The target was a toprim domain-containing protein from Thomasclavelia ramosa.

Target sequence: KGCDYSVGWRWHPTDADGKQYLDPEMPVVCFESYIDMMSYMSLKEEFGERFNDGCTYIATGSATKYKAVLEFAKENPNINNYEIAFDNDDAGNRFSQKLIDQLKEMGNDATRIVSEEKDWNDDLKKFKGIT

Starting minibinder sequence: MSEYREAIRKAKELADELGLDAFRRQAEAIEEKVDELEKLIEDGDKEEAEELLKRLDIEIKILTQMYAQLKKEKKNRQ

The predicted pose of the binder on its target:
Amino acid sequence: KGCDYSVGWRWHPTDADGKQYLDPEMPVVCFESYIDMMSYMSLKEEFGERFNDGCTYIATGSATKYKAVLEFAKENPNINNYEIAFDNDDAGNRFSQKLIDQLKEMGNDATRIVSEEKDWNDDLKKFKGIT
Amino acid sequence: MSEYREAIRKAKELADELGLDAFRRQAEAIEEKVDELEKLIEDGDKEEAEELLKRLDIEIKILTQMYAQLKKEKKNRQ
């Protein structure tokens, strides 16, 4: 379900029949906004990867709403690999660390993935030469 | 079926405006399924058409929700 602020917005990979699934072997990649999430996924396509690659994507709405990722982790204890891709600014970096610490406290693997610019949409725009 | 294609058209337009190739490809994948549905109807494959339509209705609702959220975020970023 899309726009539930308490659990964030979740994008799920789909199989050949179009059915959504969760792959415990693939990371959950977490963003502050839907535009940043879609920008990151678009960058994957630019580098020859398919965005429908088995990863689950979550946009929380803001760095302070990082607890939406913790709710996902509680609901899905068999999913253990998280990549935190919040904005490259003070708030994004600080709340990424809080989220990583709490995910690790729950027994998960969690790492920081940071954009070159302030956010992934800026990275995409720079890559494509648009403003 | 015309409402499905309109939703897809709007999604493609927004994807192009925002440069979001992944969003555009999601709309294109749904469009391919709409094309497949039309062929199944023409061929008289009633059961397959009904199953595909159920999945398409879900996918179109998701696409429409994505469209609305992206449009809201675009407005807020101005």
């Amino acid at each position: 379900k899309g726009c539930d602020y308490s659990v964030g917005w979740r994008w799920h990979p789909t199989d050949a029949d179009g059915k959504q699934y969760l792959d415990p072997e693939m990371p959950v990649v977490c963003f502050e906004s839907y535009i940043d999430m879609m920008s990151y996924m678009s960058l994957k396509e630019e580098f020859g990867e398919r965005f429908n690659d088995g990863c689950t994507y979550i946009a929380t709405g803001s760095a302070t709403k990082y607890k939406a990722v913790l709710e996902f982790a509680k609901e899905n204890p068999n999913i253990n690999n998280y990549e935190i891709a919040f904005d490259n600014d003070d708030a994004g970096n600080r709340f990424s660390q809080k989220l990583i610490d709490q995910l690790k406290e729950m027994g998960n693997d969690a790492t920081r993935i940071v954009s070159e610019e302030k956010d992934w949409n800026d990275d995409l725009k720079k890559f494509k030469g648009i403003t | 079926m015309s409402e499905y294609r309109e939703a897809i058209r709007k999604a493609k337009e927004l994807a192009d405006e925002l440069g979001l190739d992944a969003f555009r490809r999601q709309a294109e994948a749904i469009e391919e399924k709409v094309d497949e549905l039309e062929k199944l109807i023409e061929d008289g494959d009633k059961e397959e058409a009904e199953e595909l339509l159920k999945r398409l209705d879900i996918e179109i609702k998701i696409l429409t929700q994505m469209y609305a959220q992206l449009k809201k975020e675009k407005k807020n970023r101005q």

All structures and binding outcomes described here were computed, not measured.

The first trial applied R55H and R77K to the starting design, which served as the reference. Binder R55 had hydrogen-bonded to the backbone of target D17, while R77 had met target S33 and I35 and formed salt bridges with D36 and D119. With these mutations, binding was predicted to weaken. H55 found no steady partner. K77 kept the bridge to D119 and hydrogen-bonded to target N121, but lost its other contacts and lay near the positive target K125. Lysine may have been unable to span the site as arginine's broad tip had.

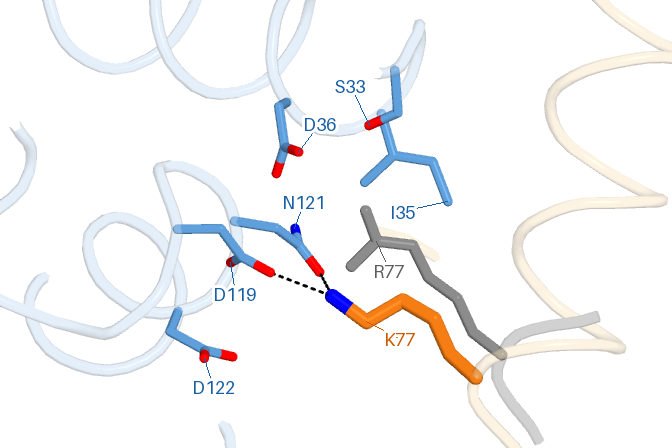
R77K beside target S33, D36, D119 and N121, with the old side chain in gray, the new one in orange and target residues in blue. Here and below, any dashes link polar atoms that lie close in one sampled model; only those that persist from model to model count as bonds in the text.

Trial 2 combined I62D and L70Y. Binder I62 had grazed target Q20, and L70 had rested against target Y34 and I35. The complex was predicted to form far less readily, and no reliable binding arrangement emerged. Tyrosine may have been too bulky for the leucine's site, although the new aspartate could also have contributed.

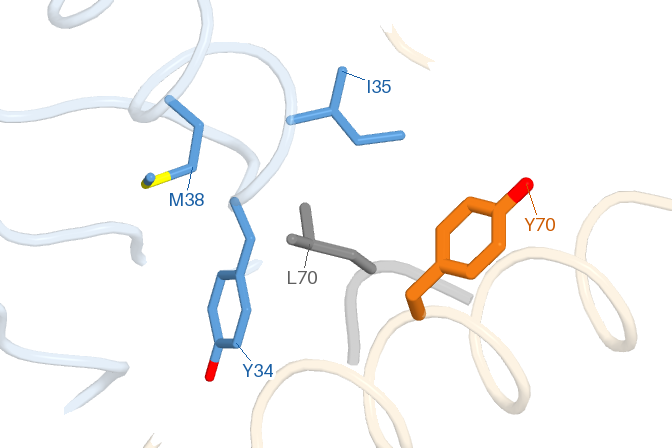
L70Y laid onto the reference pose, with target Y34, I35 and M38.

Trial 3 paired Q69N, at a residue lying against target Y34, with R77Y, at the arginine bridging target D36 and D119. This variant was predicted to engage the target less strongly than the reference. N69 still met Y34, whereas Y77 retained only the contact with target I35. The likely cost was the loss of a positive charge beside the target's aspartates.

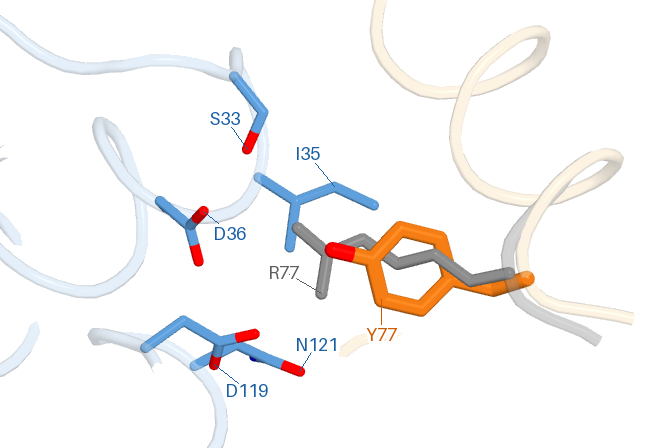
R77Y with target S33, I35, D36 and D119.

Trial 4 introduced Q26M and K74Y. Binder Q26 had hydrogen-bonded to target W11, and K74 had only brushed target I35. Predicted binding improved, and the variant became the reference. M26 settled against target W11, M38 and F51, binder L70 gained contact with M38, and Y74 remained peripheral. A flexible, nonpolar side chain plausibly suited this hydrophobic patch better than an amide, though the mutations were not tested separately.

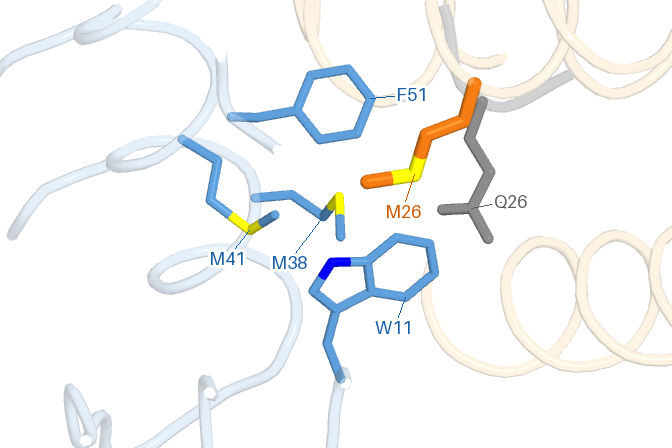
Q26M with target W11, M38, M41 and F51.

In trial 5 the binder underwent G19F and A22Y. G19 had lain at the fringe of target S42, L124 and K128, while A22 had nestled against target M41, S42 and F51, its backbone hydrogen-bonded to S42. The complex was expected to form far less readily, and the binder could not be placed with confidence. A ring at the closely enclosed position 22 probably left too little room, but the glycine replacement may also have mattered.

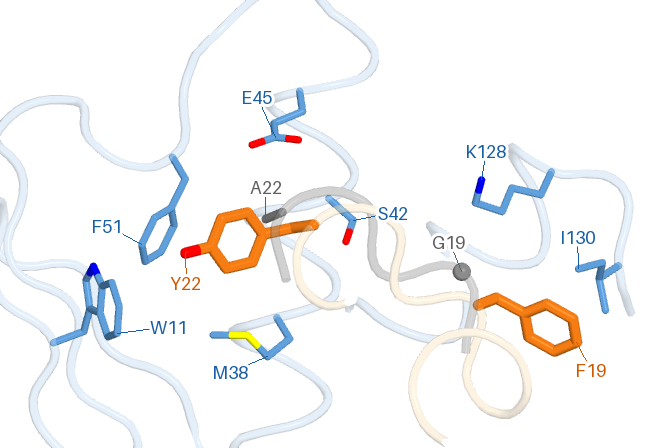
A22Y and G19F with target S42, F51, K128 and I130.

Trial 6 tested F23I and E73L. Binder F23 had leaned on target M38, and E73 had lain along target S33, Y34 and I35, hydrogen-bonding to the backbone of Y34 and I35. The variant was predicted to engage the target far less strongly, with no dependable pose. Leucine's side chain cannot accept hydrogen bonds from backbone amides, which offered one explanation; losing the ring at position 23 offered another.

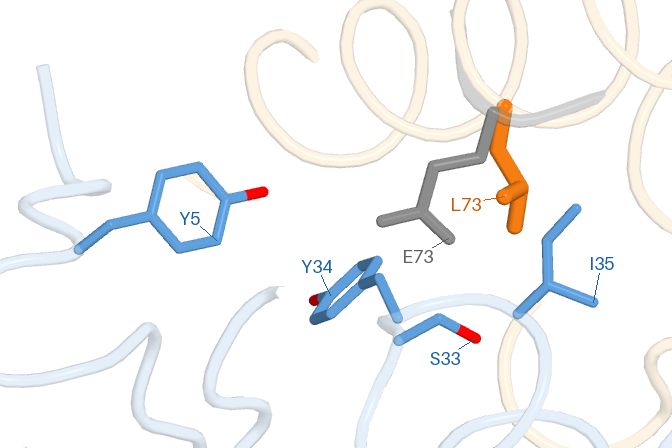
E73L laid onto the reference pose, with target S33, Y34 and I35.

Trial 7 made the mutations K33R and E36K. Binder K33 had just reached target G18, and E36 had no consistent partner. Binding was predicted to improve, and both were carried into the new reference. R33 hydrogen-bonded to the backbone of target A16 and lay against D17 and G18, K36 approached D17, and binder E59 gained contact with G18. Arginine's reach and the reversal of charge at position 36 both seemed suited to this aspartate-bearing loop.

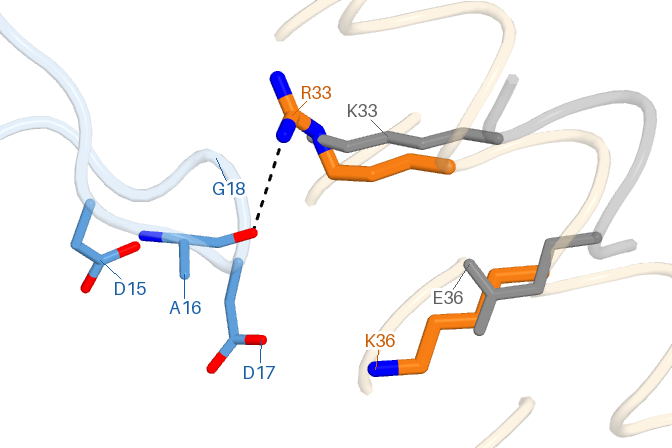
K33R and E36K with target D15, A16, D17 and G18.

Trial 8 combined E59Q and Q69N, at binder residues that had touched target G18 and Y34, respectively. The complex was predicted to form about as readily as before, so the reference was kept. Q59 only skimmed target D17 and G18, and binder R33 lost contact with G18, while N69 met target W9 as well as Y34. Small gains and losses may have cancelled.

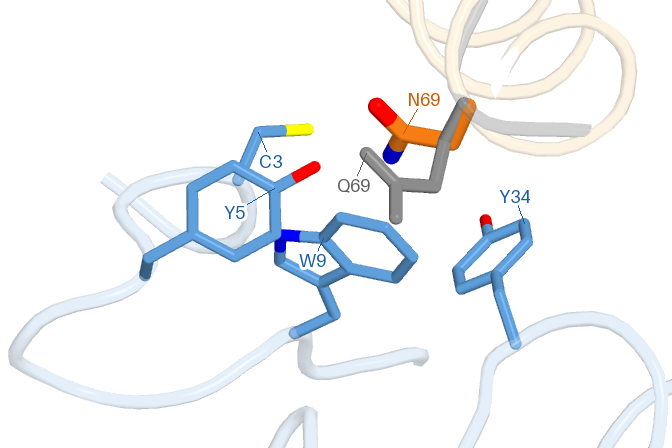
Q69N with target W9 and Y34.

Trial 9 again shortened the glutamine beside target Y34 through Q69N, now with I58V at a residue lacking steady target contact. The variant's predicted engagement roughly matched that of the reference, which stayed in place. N69 lay against Y34 and hydrogen-bonded to it, and V58 remained uninvolved. This repeated tolerance of Q69N suggested that R77Y had caused the decline in trial 3.

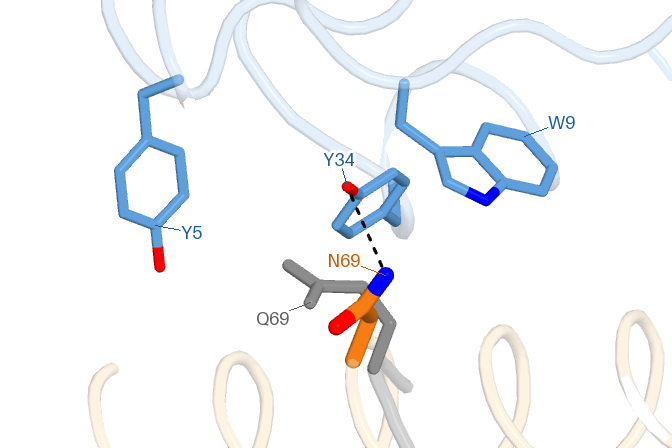
Q69N with target Y5, W9 and Y34.

Trial 10 introduced F23K and L70W. Both original residues had contacted target M38, and L70 had also met Y34 and I35. Binding was predicted to weaken greatly, and no credible pose was obtained. Either a charge beside the target's methionine or an oversized ring at the leucine's site could have disrupted this nonpolar region.

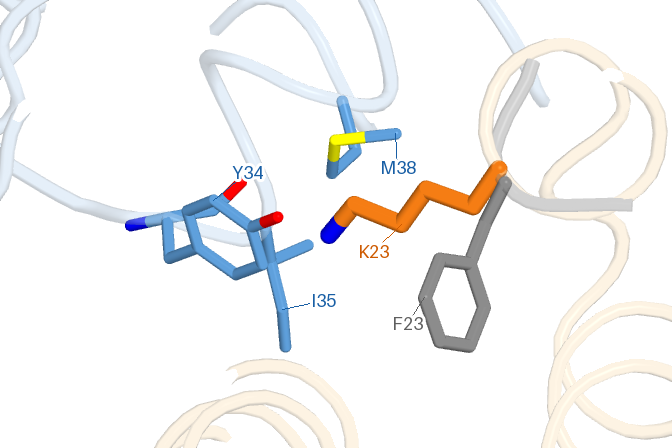
F23K laid onto the reference pose, with target Y34, I35 and M38.

In trial 11 the binder underwent G19N and I62E. G19 had made only glancing contact with target L124 and K128, as had I62 with target Q20. The complex was predicted to form more readily, and this variant became the reference. N19 lay against target K128 and I130, and E62 hydrogen-bonded to Q20, although binder E59 lost contact with target G18. Polar side chains apparently made use of these marginal sites. The tolerance of an acid at position 62 also pointed toward L70Y in trial 2, though aspartate is shorter than glutamate.

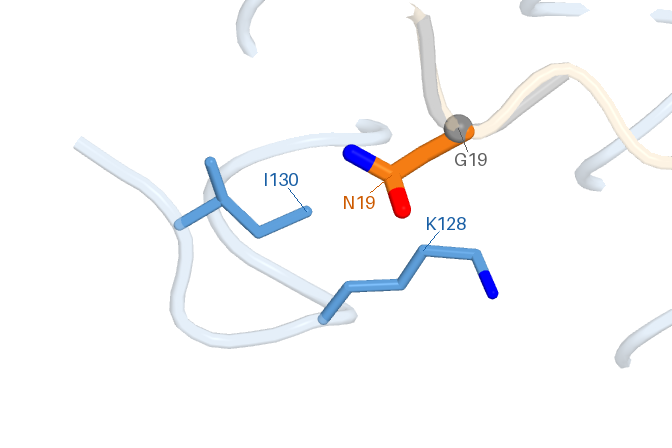
G19N with target K128 and I130.

Trial 12 paired R25F with E73A. Binder R25 had formed a salt bridge with target E45 and touched F51, close to the like-charged R50, while E73 had held the backbone of target Y34 and I35. The variant was predicted to engage the target far less strongly. It adopted a different pose, with F25 against target L124, K128 and I130 and A73 lacking a stable partner. Removing polar anchors from both helices probably allowed the shift.

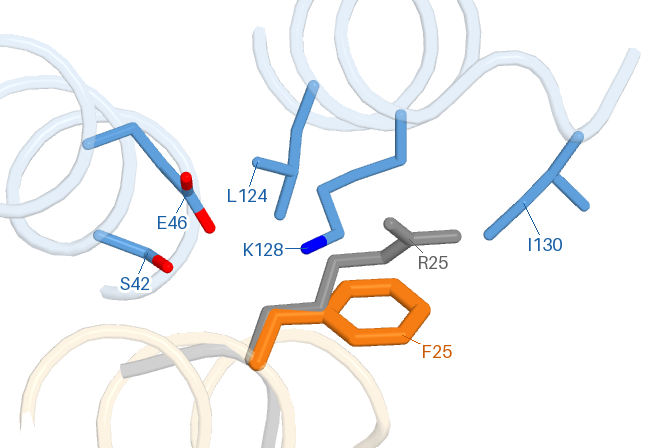
R25F with target L124, K128 and I130, the old binder laid onto the new pose.

Trial 13 tested A22I and E73G, replacing the alanine tucked against target M41, S42 and F51 and the glutamate bonded to the backbone of target Y34 and I35. Predicted binding fell sharply, leaving no trustworthy pose. Branched isoleucine may have crowded the alanine's site, while glycine removed the hydrogen-bonding side chain and may have loosened the helix. Their effects could not be separated.

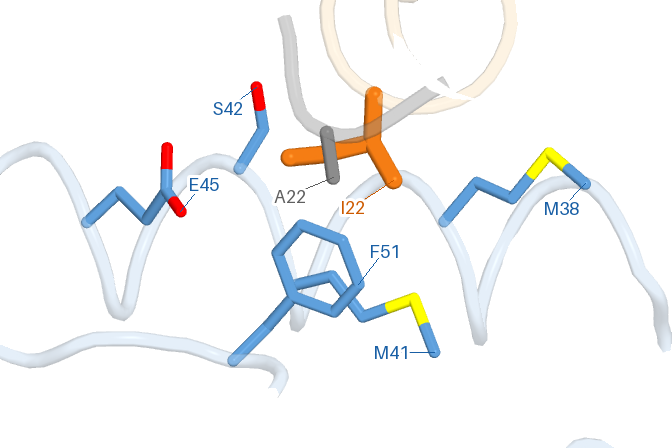
A22I with target M38, M41, S42 and F51.

Trial 14 combined L20R and L70W. Binder L20 had rested on target M38 and S39, and L70 on target Y34, I35 and M38. The complex was expected to form far less readily, and its arrangement remained uncertain. Every aromatic replacement of L70 had now fared similarly, consistent with limited space, although each had a companion mutation. Here, arginine also brought charge to a site that had held a nonpolar residue.

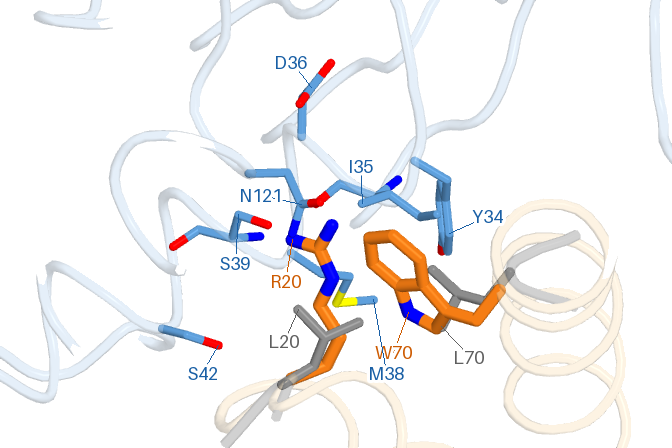
L20R and L70W laid onto the reference pose, with target Y34, I35, M38 and S39.

Trial 15 introduced R25K and R55H. Binder R25 had bridged to target E45 near R50, and R55 had hydrogen-bonded to the backbone of target D17. The variant was predicted to engage the target more strongly and became the reference. K25 kept the salt bridge and the contact with target F51 without lying close to R50, perhaps easing repulsion. H55 met target G18 and K19, and binder E59 regained G18. Histidine had found no such partners in trial 1, so its value may have depended on the intervening mutations, and R77K may have caused that earlier loss.

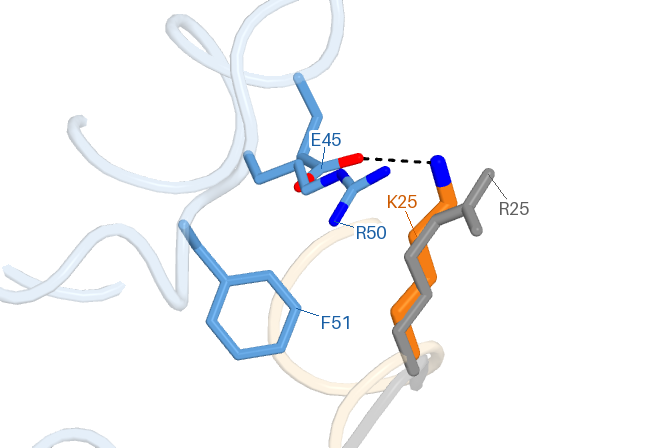
R25K with target E45, R50 and F51.

Trial 16 made the mutations D45K, in a binder loop without steady target contact, and M66L, at a residue adjoining target Y34. Binding was predicted to stay about the same, and neither was retained. K45 found no partner. L66 met target W9, Y34 and M38, but binder M26 lost target M41 and binder Q69 lost W9. Nonpolar contact seemed to have been redistributed rather than increased.

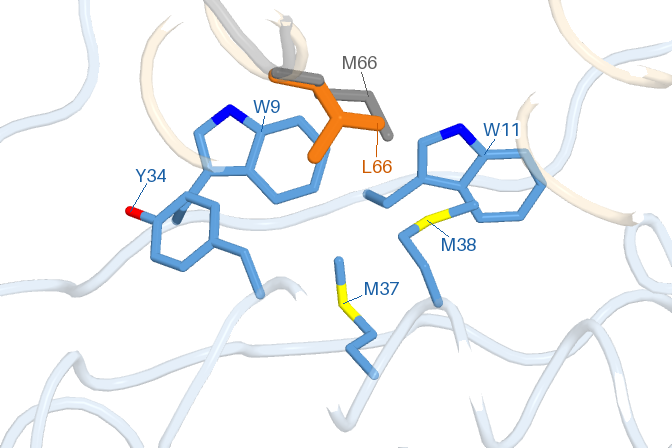
M66L with target W9, Y34 and M38.

In trial 17 the binder underwent I58V and Q69G. I58 had brushed target Q20, and Q69 had lain against target W9 and Y34. The complex was predicted to form about as readily, leaving the reference unchanged. V58 still brushed Q20, G69 scarcely reached Y34, and binder M26 lost target M41. The side chain at position 69 therefore appeared to contribute little despite its contacts.

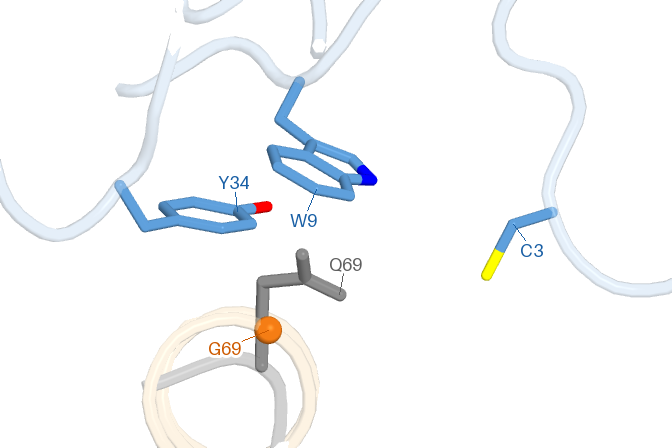
Q69G with target C3, W9 and Y34.

Trial 18 paired R24Y, at a residue with no regular target partner, with H55E, at the histidine against target G18 and K19. The variant was predicted to engage the target less strongly. Y24 made no steady contact. E55 formed a salt bridge with K19, but binder R33 lost its hold on target A16, D17 and G18. An added acid near D17 may have disturbed the fit to this loop by more than the new bridge repaid.

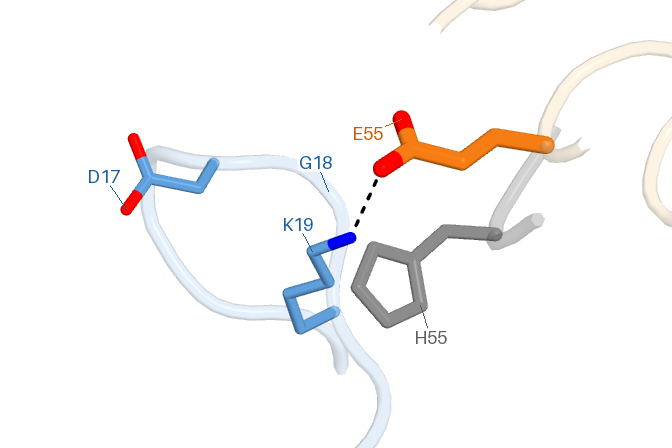
H55E with target D17, G18 and K19.

Trial 19 combined I58V and Q65E. Binder I58 had been in light contact with target Q20, and Q65 had rested on target W9. Predicted binding stayed about the same, and the reference was kept. V58 behaved like the isoleucine, while E65 largely withdrew from W9, suggesting that this contact mattered little.

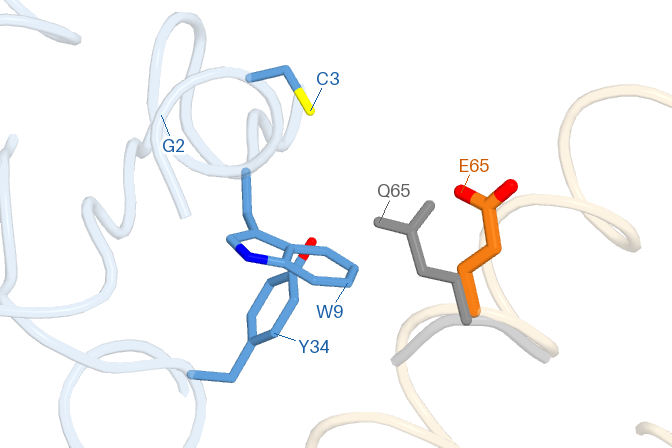
Q65E with target W9 and Y34.

The best design was thus the variant from trial 15, carrying G19N, R25K, Q26M, K33R, E36K, R55H, I62E and K74Y. Its interface was modelled with confidence, and its predicted binding was far better than that of the starting design.

Final sequence: MSEYREAIRKAKELADELNLDAFRKMAEAIEERVDKLEKLIEDGDKEEAEELLKHLDIEIKELTQMYAQLKKEYKNRQ

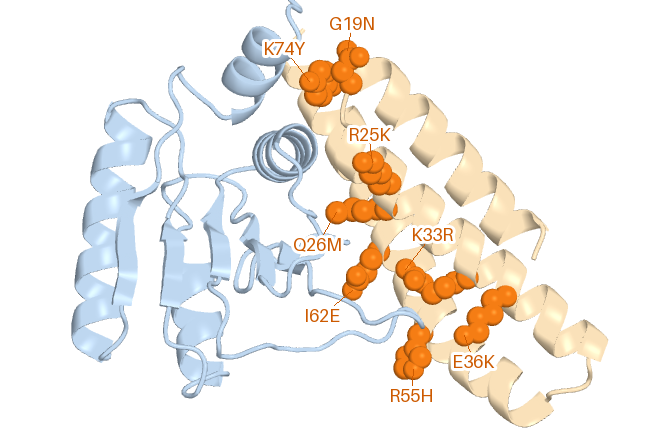
The final complex, with the target in pale blue, the binder in pale orange and the side chains that differ from the start as orange spheres.

Overall, the predictions favored a closely fitted nonpolar center on the target surface formed by W11, Y34, I35, M38, M41 and F51. The binder supplied leucines at positions 20 and 70, a small alanine at 22, phenylalanine at 23 and a flexible methionine at 26. Around this center, the favored designs had glutamate at 73 for the backbone of target Y34 and I35, arginine at 77 near target D119, and lysine at 25 for target E45. They met the target loop from A16 to Q20 with the binder's R33, K36, H55 and E62, and reached target K128 with the binder's D21 and N19. Binder positions 58, 65, 66 and 69 tolerated the substitutions tried.

Because mutations came in pairs, individual roles remained inferences. With that limit, the predictions argued against larger side chains at binder positions 22 and 70, positive charge at 20 or 23, an acid at 55, and replacement of E73 or R77.